# Nanobody variants against a Roseobacteraceae NUDIX hydrolase

The target was a NUDIX hydrolase from Roseobacteraceae.

Target sequence: MRLVACPVALHPDGAPRRLAIATHPQIALVHAEIAPNARPENTAAQALYAIGGLETRAALLLGTSDDIVAGERWHFALCRTVPPVRAQWQNAGPDGTLQRFGWLALDDTLPDGLTAPHDRAIDWIRAAL

Starting nanobody, numbered sequentially rather than by an antibody scheme: QVQLQESGGGLVQPGGSLRLSCAASGFTFSSYLMSWVRQAPGEGREWVSYISAIMGNAEYADSVKGRFTIARDNVKNTLYLLMDSLKSDDTAVYYCARVDAPRRSTRDPRALGVWGQGTQVTVSS

Co-folded model of the target and the binder:
């Protein structure tokens, strides 16, 4: 069983519910494998910073799902971000991959470019929050 | 077998109040975003409100905001709609619904996978 952390970073304005997400080159949620003995919420916050370029001032484990990717347990952690936030930004991840980030409106029709497994993870987040 | 059963509807005067209940069974109620939808005579279905499973955050249609309150009790597997300051425009059949994981807007009635049978609310002087 592979353990995965997924940071749930919400726009600080609160309504409408908007989730920080990579938009280019592909629509993708930030996630990272949880190392042995690591805490899920710390892994999520670290991944959000390293991959997503957002600082977290508080992280709370929301719950888990085994239905995102077969053989994986996804741990969703609410990550309270440090304002001010931008509408869009870029960040180079640990492997040098450059991505553009923005905010996905959780209650609206999901974009066509959103594919598995990210669509299943977003469905979990929509239900939980 | 997944079931949703609404109750609490009735006849009420304008300005009155009602509390609707929805008993859920056959699924893990505490894992789902839950919704109220209504259908007035001769109209399409209109989303009223949802409440999230874990954080308990609620959203409302503009037509009911400030007058209706959605609530859930995950121990009793029950969804509620507290309706205050009722108007004739609120006359409708009210349905409890489970939001399944569709790509549609969470406020689109077509995004709802499981429905109850409905309870009638009539606001008349």
């Amino acid at each position: 069983m592979r353990l995965v952390a997924c940071p749930v970073a919400l726009h600080p304005d609160g309504a409408p519910r908007r989730l920080a997400i990579a938009t280019h080159p592909q629509i993708a949620l930030v996630h990272a494998e949880i190392a042995p003995n690591a805490r899920p919420e710390n892994t999520a916050a670290q991944a959000l910073y390293a991959i997503g370029g957002l600082e977290t001032r508080a992280a709370l484990l929301l719950g888990t799902s085994d239905d995102i990717v077969a053989g994986e347990r996804w741990h969703f952690a609410l990550c309270r971000t440090v304002p001010p936030v931008r509408a869009q930004w870029q960040n180079a991840g640990p492997d040098g991959t450059l991505q553009r980030f923005g905010w996905l409106a959780l209650d609206d029709t999901l974009p066509d470019g959103l594919t598995a497994p990210h669509d299943r993870a977003i469905d979990w987040i929509r239900a939980a929050l | 077998q997944v079931q949703l059963q609404e109750s609490g509807g009735g006849l009420v005067q304008p300005g009155g109040s009602l509390r609707l209940s929805c008993a859920a069974s056959g699924f893990t109620f505490s894992s789902y975003l839950m919704s109220w939808v209504r259908q007035a005579p001769g109209e399409g279905r209109e989303w009223v409100s949802y409440i999230s499973a874990i954080m308990g955050n609620a959203e409302y249609a503009d037509s009911v905001k400030g007058r209706f309150t959605i609530a859930r009790d995950n121990v009793k597997n029950t969804l509620y709609l507290l309706m205050d300051s009722l108007k004739s425009d609120d006359t409708a059949v009210y349905y409890c619904a489970r939001v399944d994981a569709p790509r549609r807007s969470t406020r689109d009635p077509r995004a709802l996978g499981v429905w109850g049978q409905g309870t009638q609310v009539t606001v008349s002087s």

All structures and binding outcomes here came from computation, not experiment.

## Round 1: L33->R

The substitution L33->R replaced a CDR1 leucine that rested against target A127. After this change, predicted affinity was far lower than that of the starting nanobody, which remained the working design. The variant could not be placed reliably on the target. A long, charged side chain probably suited this small nonpolar spot poorly.

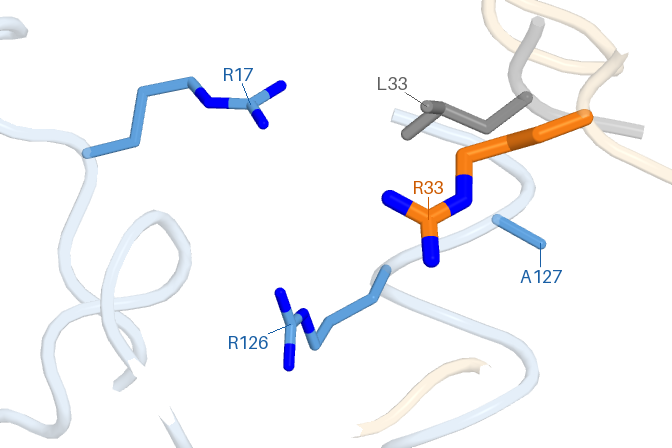
Binder L33->R near target R17, R126 and A127, with the old side chain gray, the new one orange and target residues blue. These views use one predicted model apiece and draw its polar contacts as dashes; a bond that most other predictions lack is treated as absent in the text.

## Round 2: L33->I/S105->T

Binder L33 touched target A127, while S105 in CDR3 lay against target D108 and hydrogen-bonded with D107 and T109. Carrying L33->I/S105->T, the binder was predicted to be severely impaired relative to the working design. No dependable complex emerged. Both new residues branch close to the backbone and may have fitted badly, but neither could be blamed alone.

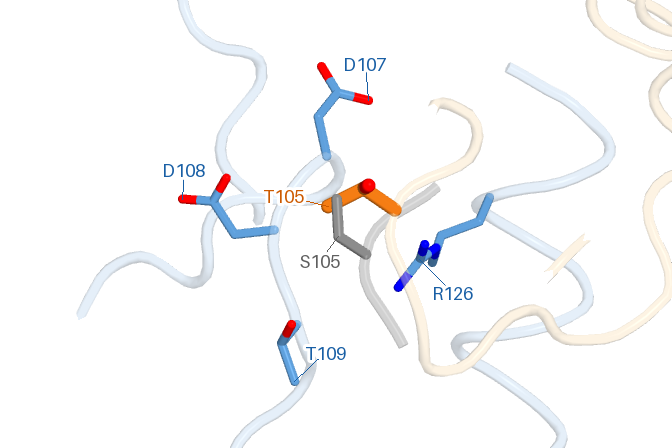
Binder S105->T with target D107, D108, T109 and R126.

## Round 3: T106->L

T106 in the binder's CDR3 hydrogen-bonded to target D107 through both backbone and side chain. With T106->L in place, the binder outperformed the working design in the prediction, and the substitution was carried forward. Leucine kept the backbone bond and nestled against target D107 and R126, while binder R103 gained packing on target L110. The added packing apparently outweighed the lost hydroxyl bond.

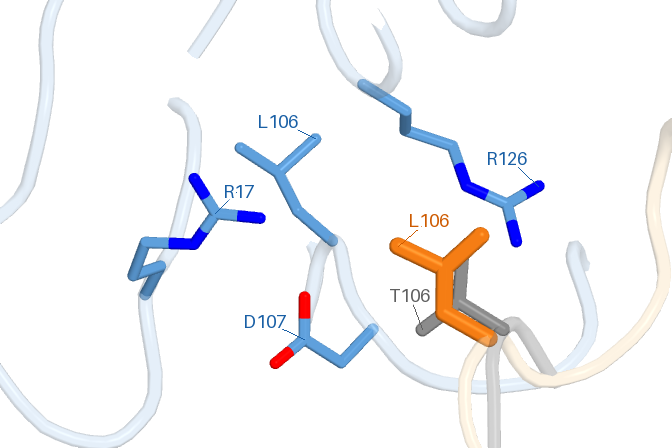
Binder T106->L with target R17, L106, D107 and R126.

## Round 4: M55->V

In CDR2, binder M55 touched target L62 and L129 and shared a backbone hydrogen bond with A128. After M55->V, computed affinity was about the same, and methionine was retained. Valine preserved the A128 and L129 contacts without reaching L62, which suggested that L62 contributed little.

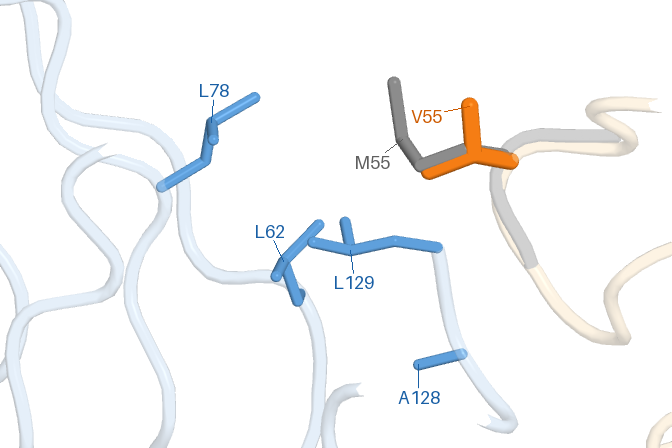
Binder M55->V with target L62, L78, A128 and L129.

## Round 5: R103->S/R107->N

Binder R103 in CDR3 formed a salt bridge with target D119 and hydrogen bonds with L110, P111, L114 and D123. Binder R107 paired with target D107. Carrying R103->S/R107->N, the nanobody was greatly impaired in modelled binding compared with the working design. Its placement on the target was uncertain. Removing two positive charges that faced aspartates was a likely cause, although their effects were not separated.

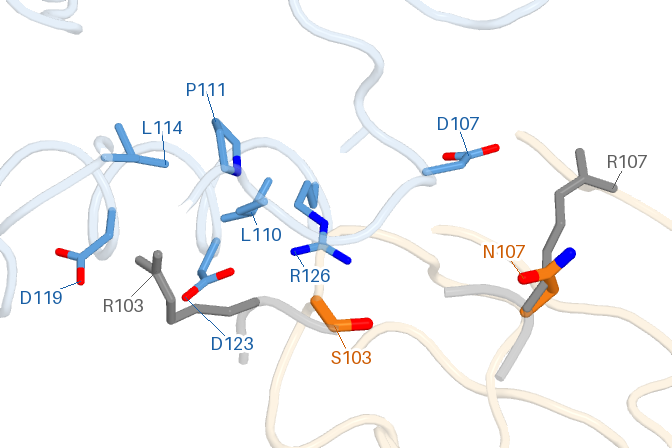
Binder R103->S/R107->N, overlaid on the earlier design's pose, with target D107, L110, P111, L114, D119, D123 and R126.

## Round 6: R104->Y

Binder R104 in CDR3 engaged target R126 through its backbone alone. With R104->Y in place, the binder was predicted to underperform the working design. The backbone bond survived, but binder Y50, M55 and R103 lost their packing against target D107, L62 and L110, respectively. The aromatic ring may have acted indirectly by changing how the nanobody sat.

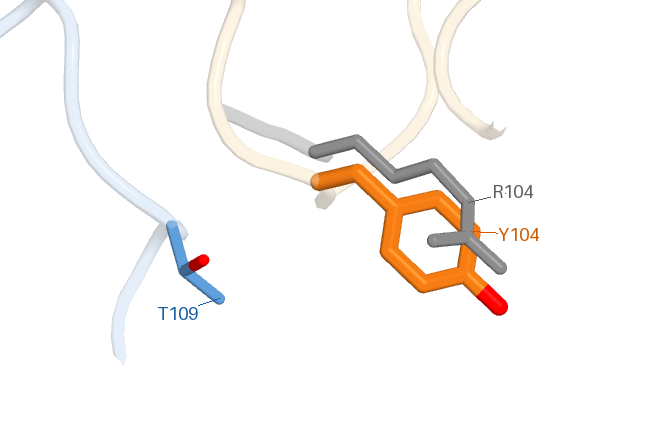
Binder R104->Y with target T109.

## Round 7: L33->P/E59->Y

Binder L33 lay on target A127, and E59 in CDR2 sat near the similarly charged target D107. After L33->P/E59->Y, expected affinity fell far below that of the working design. Proline still touched A127, and tyrosine hydrogen-bonded to target R17 and the L129 backbone. Binder P102 gained contacts with target D123 and R126, but binder Y50 lost its hold on D107. That loss, or strain from proline in CDR1, may have outweighed the gains.

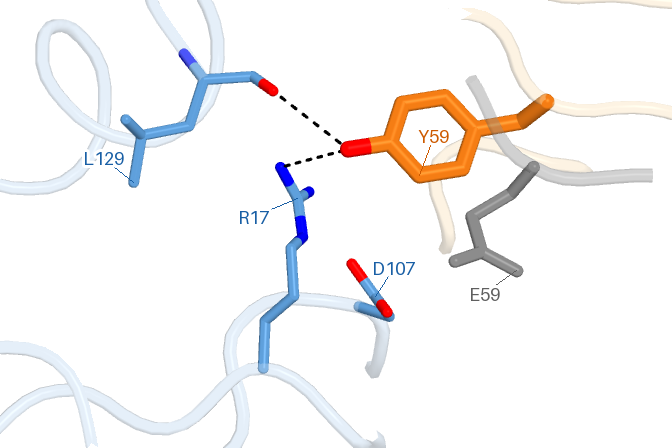
Binder E59->Y with target R17, D107 and L129.

## Round 8: Y50->Q

Y50 in the binder's CDR2 hydrogen-bonded to target R17 and D107 and leaned on the latter. Carrying Y50->Q, the binder was predicted to bind far more weakly than the working design. Glutamine made no lasting contact with the target, probably because it lacked the reach and rigidity of the tyrosine ring.

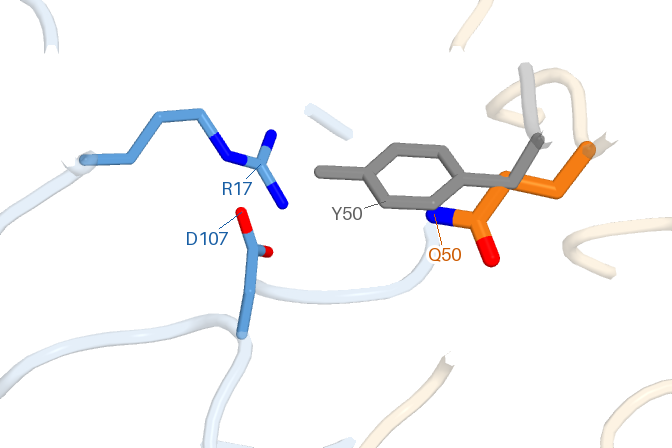
Binder Y50->Q with target R17 and D107.

## Round 9: L33->F

L33->F put an aromatic ring at the binder position facing target A127. With it in place, the binder fell far short of the working design in computed binding. No trustworthy binding geometry was found. The ring may have been too bulky for the space beside the target helix.

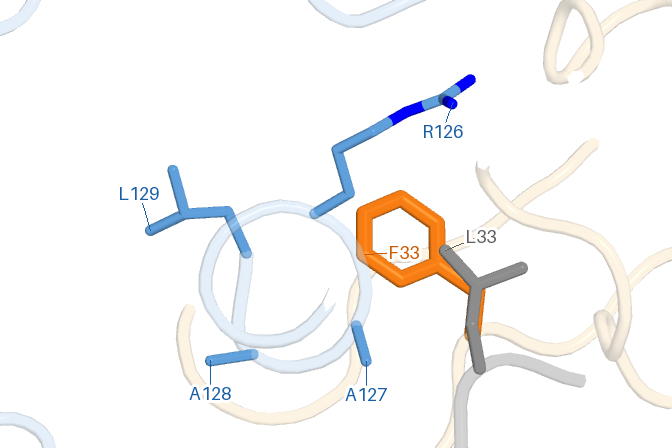
Binder L33->F with target R126, A127, A128 and L129.

## Round 10: L33->P/M55->L

Binder L33 contacted target A127, and binder M55 contacted target L62, A128 and L129. After L33->P/M55->L, predicted affinity was far lower than the working design's. The complex was too uncertain to assign contacts. Proline was the likelier cause, since position 55 had tolerated valine, but it was not tested alone.

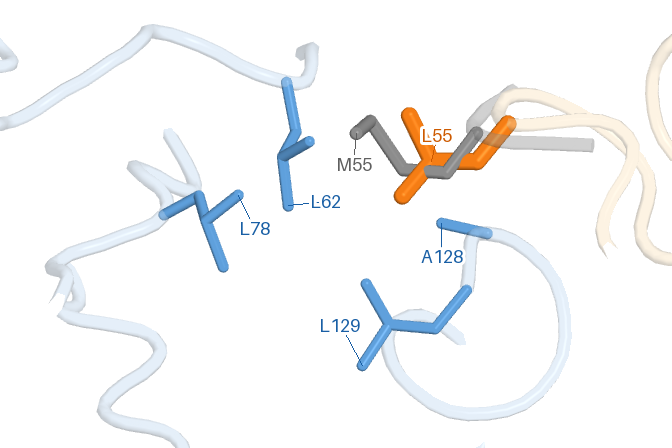
Binder M55->L with target L62, L78, A128 and L129.

## Round 11: R103->Y

Binder R103 bonded to the target backbone at L110, P111 and L114 and paired its charge with D119. Carrying R103->Y, the binder was heavily impaired in predicted binding relative to the working design. Tyrosine kept the L110 contacts and both touched and hydrogen-bonded to D119. However, the salt bridge and the bonds to target P111, L114 and D123 disappeared, as did binder Y50's packing on target D107. A hydroxyl apparently could not replace arginine's charge and multiple hydrogen-bond donors.

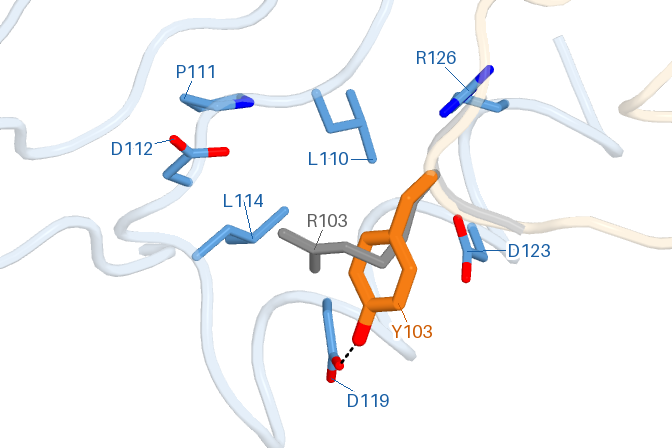
Binder R103->Y with target L110, P111, D112, L114, D119, D123 and R126.

## Round 12: S52->T

Binder S52 in CDR2 touched target L129 and hydrogen-bonded to its backbone. With S52->T in place, the binder was computed to outperform the working design, and the substitution was kept alongside T106->L. Threonine made the same contacts, while binder M55 no longer reached target L62, so the contacts did not explain the gain. The extra methyl group may have steadied the hydroxyl.

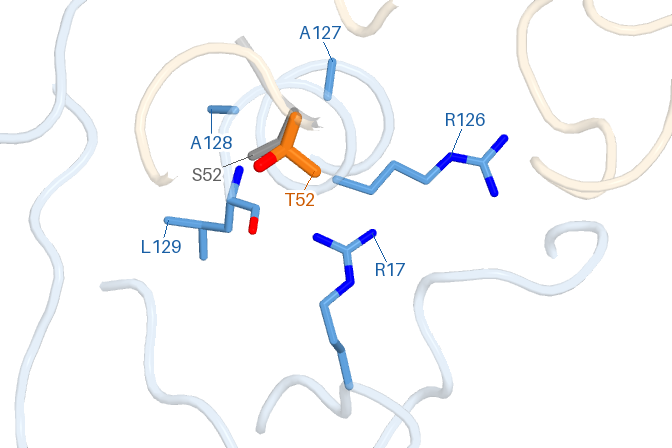
Binder S52->T with target R17, R126, A127, A128 and L129.

## Round 13: I54->W

Binder I54 in CDR2 sat against target W124 and A128, sharing a backbone bond with the latter. After I54->W, modelled affinity was lower than the working design's. Tryptophan held on to A128 but exchanged W124 for target L62. The more compact isoleucine probably fitted this helix surface better.

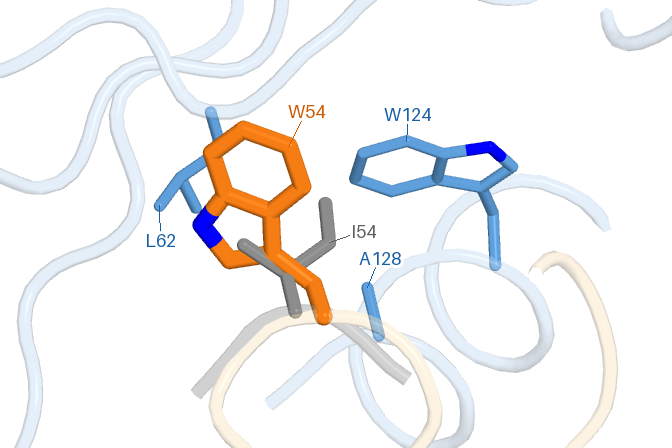
Binder I54->W with target L62, W124 and A128.

## Round 14: M55->F/P102->N

Binder M55 contacted target A128 and L129, while P102 in CDR3 only grazed target D123 and R126. Carrying M55->F/P102->N, the binder was essentially unchanged in predicted binding, and the working design stayed as it was. Phenylalanine added packing on target L62 and L78, and the asparagine backbone bonded to D123, but binder I54 lost target W124. Gains and losses may have cancelled.

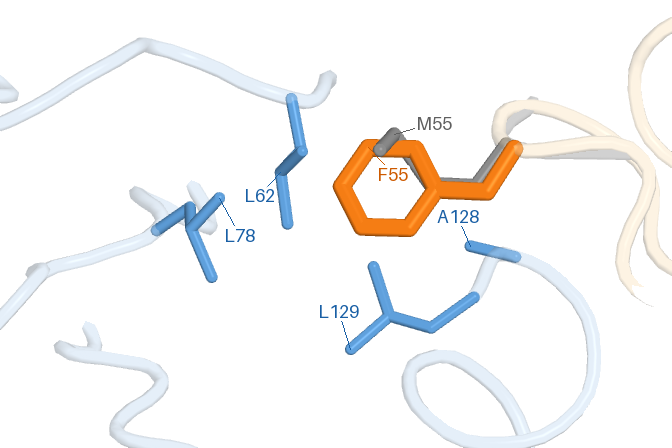
Binder M55->F with target L62, L78, A128 and L129.

## Round 15: N57->R/P102->S

Binder N57 in CDR2 hydrogen-bonded to the backbone of target L129, and binder P102 lightly brushed target D123 and R126. With N57->R/P102->S in place, the binder outperformed the working design in predicted binding, and both substitutions were adopted. Arginine bonded instead to the backbone of target G14 and lay against R17 despite their like charges. The serine backbone bonded to R126. At target D123, binder A101 gained packing while R103 lost a bond. Either arginine's reach or a less constrained CDR3 could have helped.

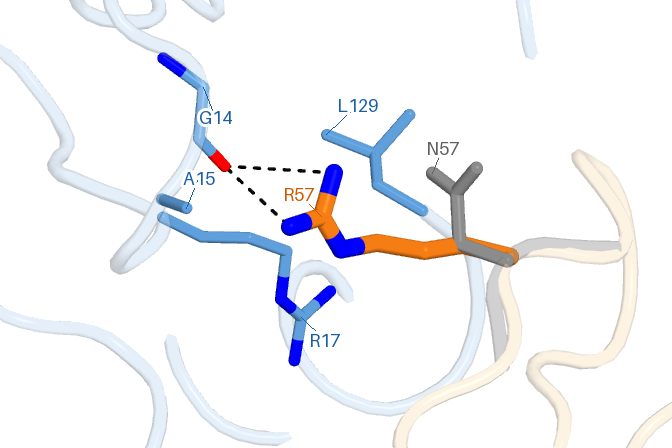
Binder N57->R with target G14, A15, R17 and L129.

## Round 16: L33->R/R57->F

Binder L33 rested on target A127, and binder R57 contacted target G14 and R17. After L33->R/R57->F, computed affinity was far lower than the working design's. Binder R33 traded the A127 packing for a bond to the backbone of target R126, and phenylalanine kept R17 but lost G14. Binder M55 regained target L62, while binder Y50 stopped packing on target D107. Given round 1, L33->R could have explained the drop, leaving the effect of R57->F unknown.

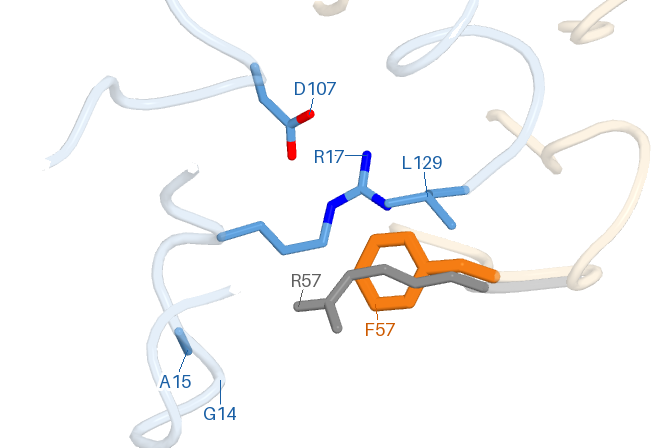
Binder R57->F with target G14, A15, R17, D107 and L129.

## Final design and what the target favored

The best design carried S52->T/N57->R/P102->S/T106->L. It was predicted to bind far better than the start, and its interface was modelled with confidence.

Final sequence: QVQLQESGGGLVQPGGSLRLSCAASGFTFSSYLMSWVRQAPGEGREWVSYITAIMGRAEYADSVKGRFTIARDNVKNTLYLLMDSLKSDDTAVYYCARVDASRRSLRDPRALGVWGQGTQVTVSS

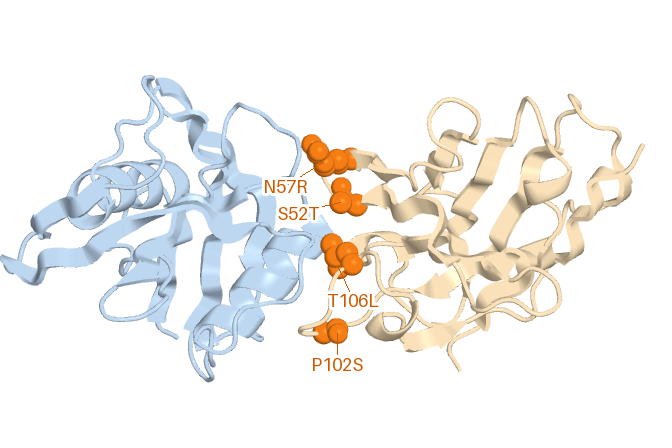
The final complex, with the target pale blue, the binder pale orange and side chains that differ from the start as orange spheres.

The predictions favored a binder that held target residues 124 to 129 with CDR1 and CDR2, and the loop from D107 to L114 with CDR3. They depended strongly on three binder residues: L33 for a nonpolar fit against target A127, Y50 to span target R17 and D107, and R103 to pair with target D119 and bond to the nearby backbone.

They also preferred threonine at binder position 52, a compact hydrophobic residue at 54 and leucine at 106. Binder R57 and S102 were supported only as a pair, and S105 and R107 were changed only alongside other sensitive positions. Position 55 accepted hydrophobic side chains of different sizes.

The predictions argued against charge or aromatic bulk at binder position 33, where every variant fared badly. They likewise disfavored a shorter side chain at 50, loss of the positive charge at 103, tryptophan at 54 and tyrosine at 104.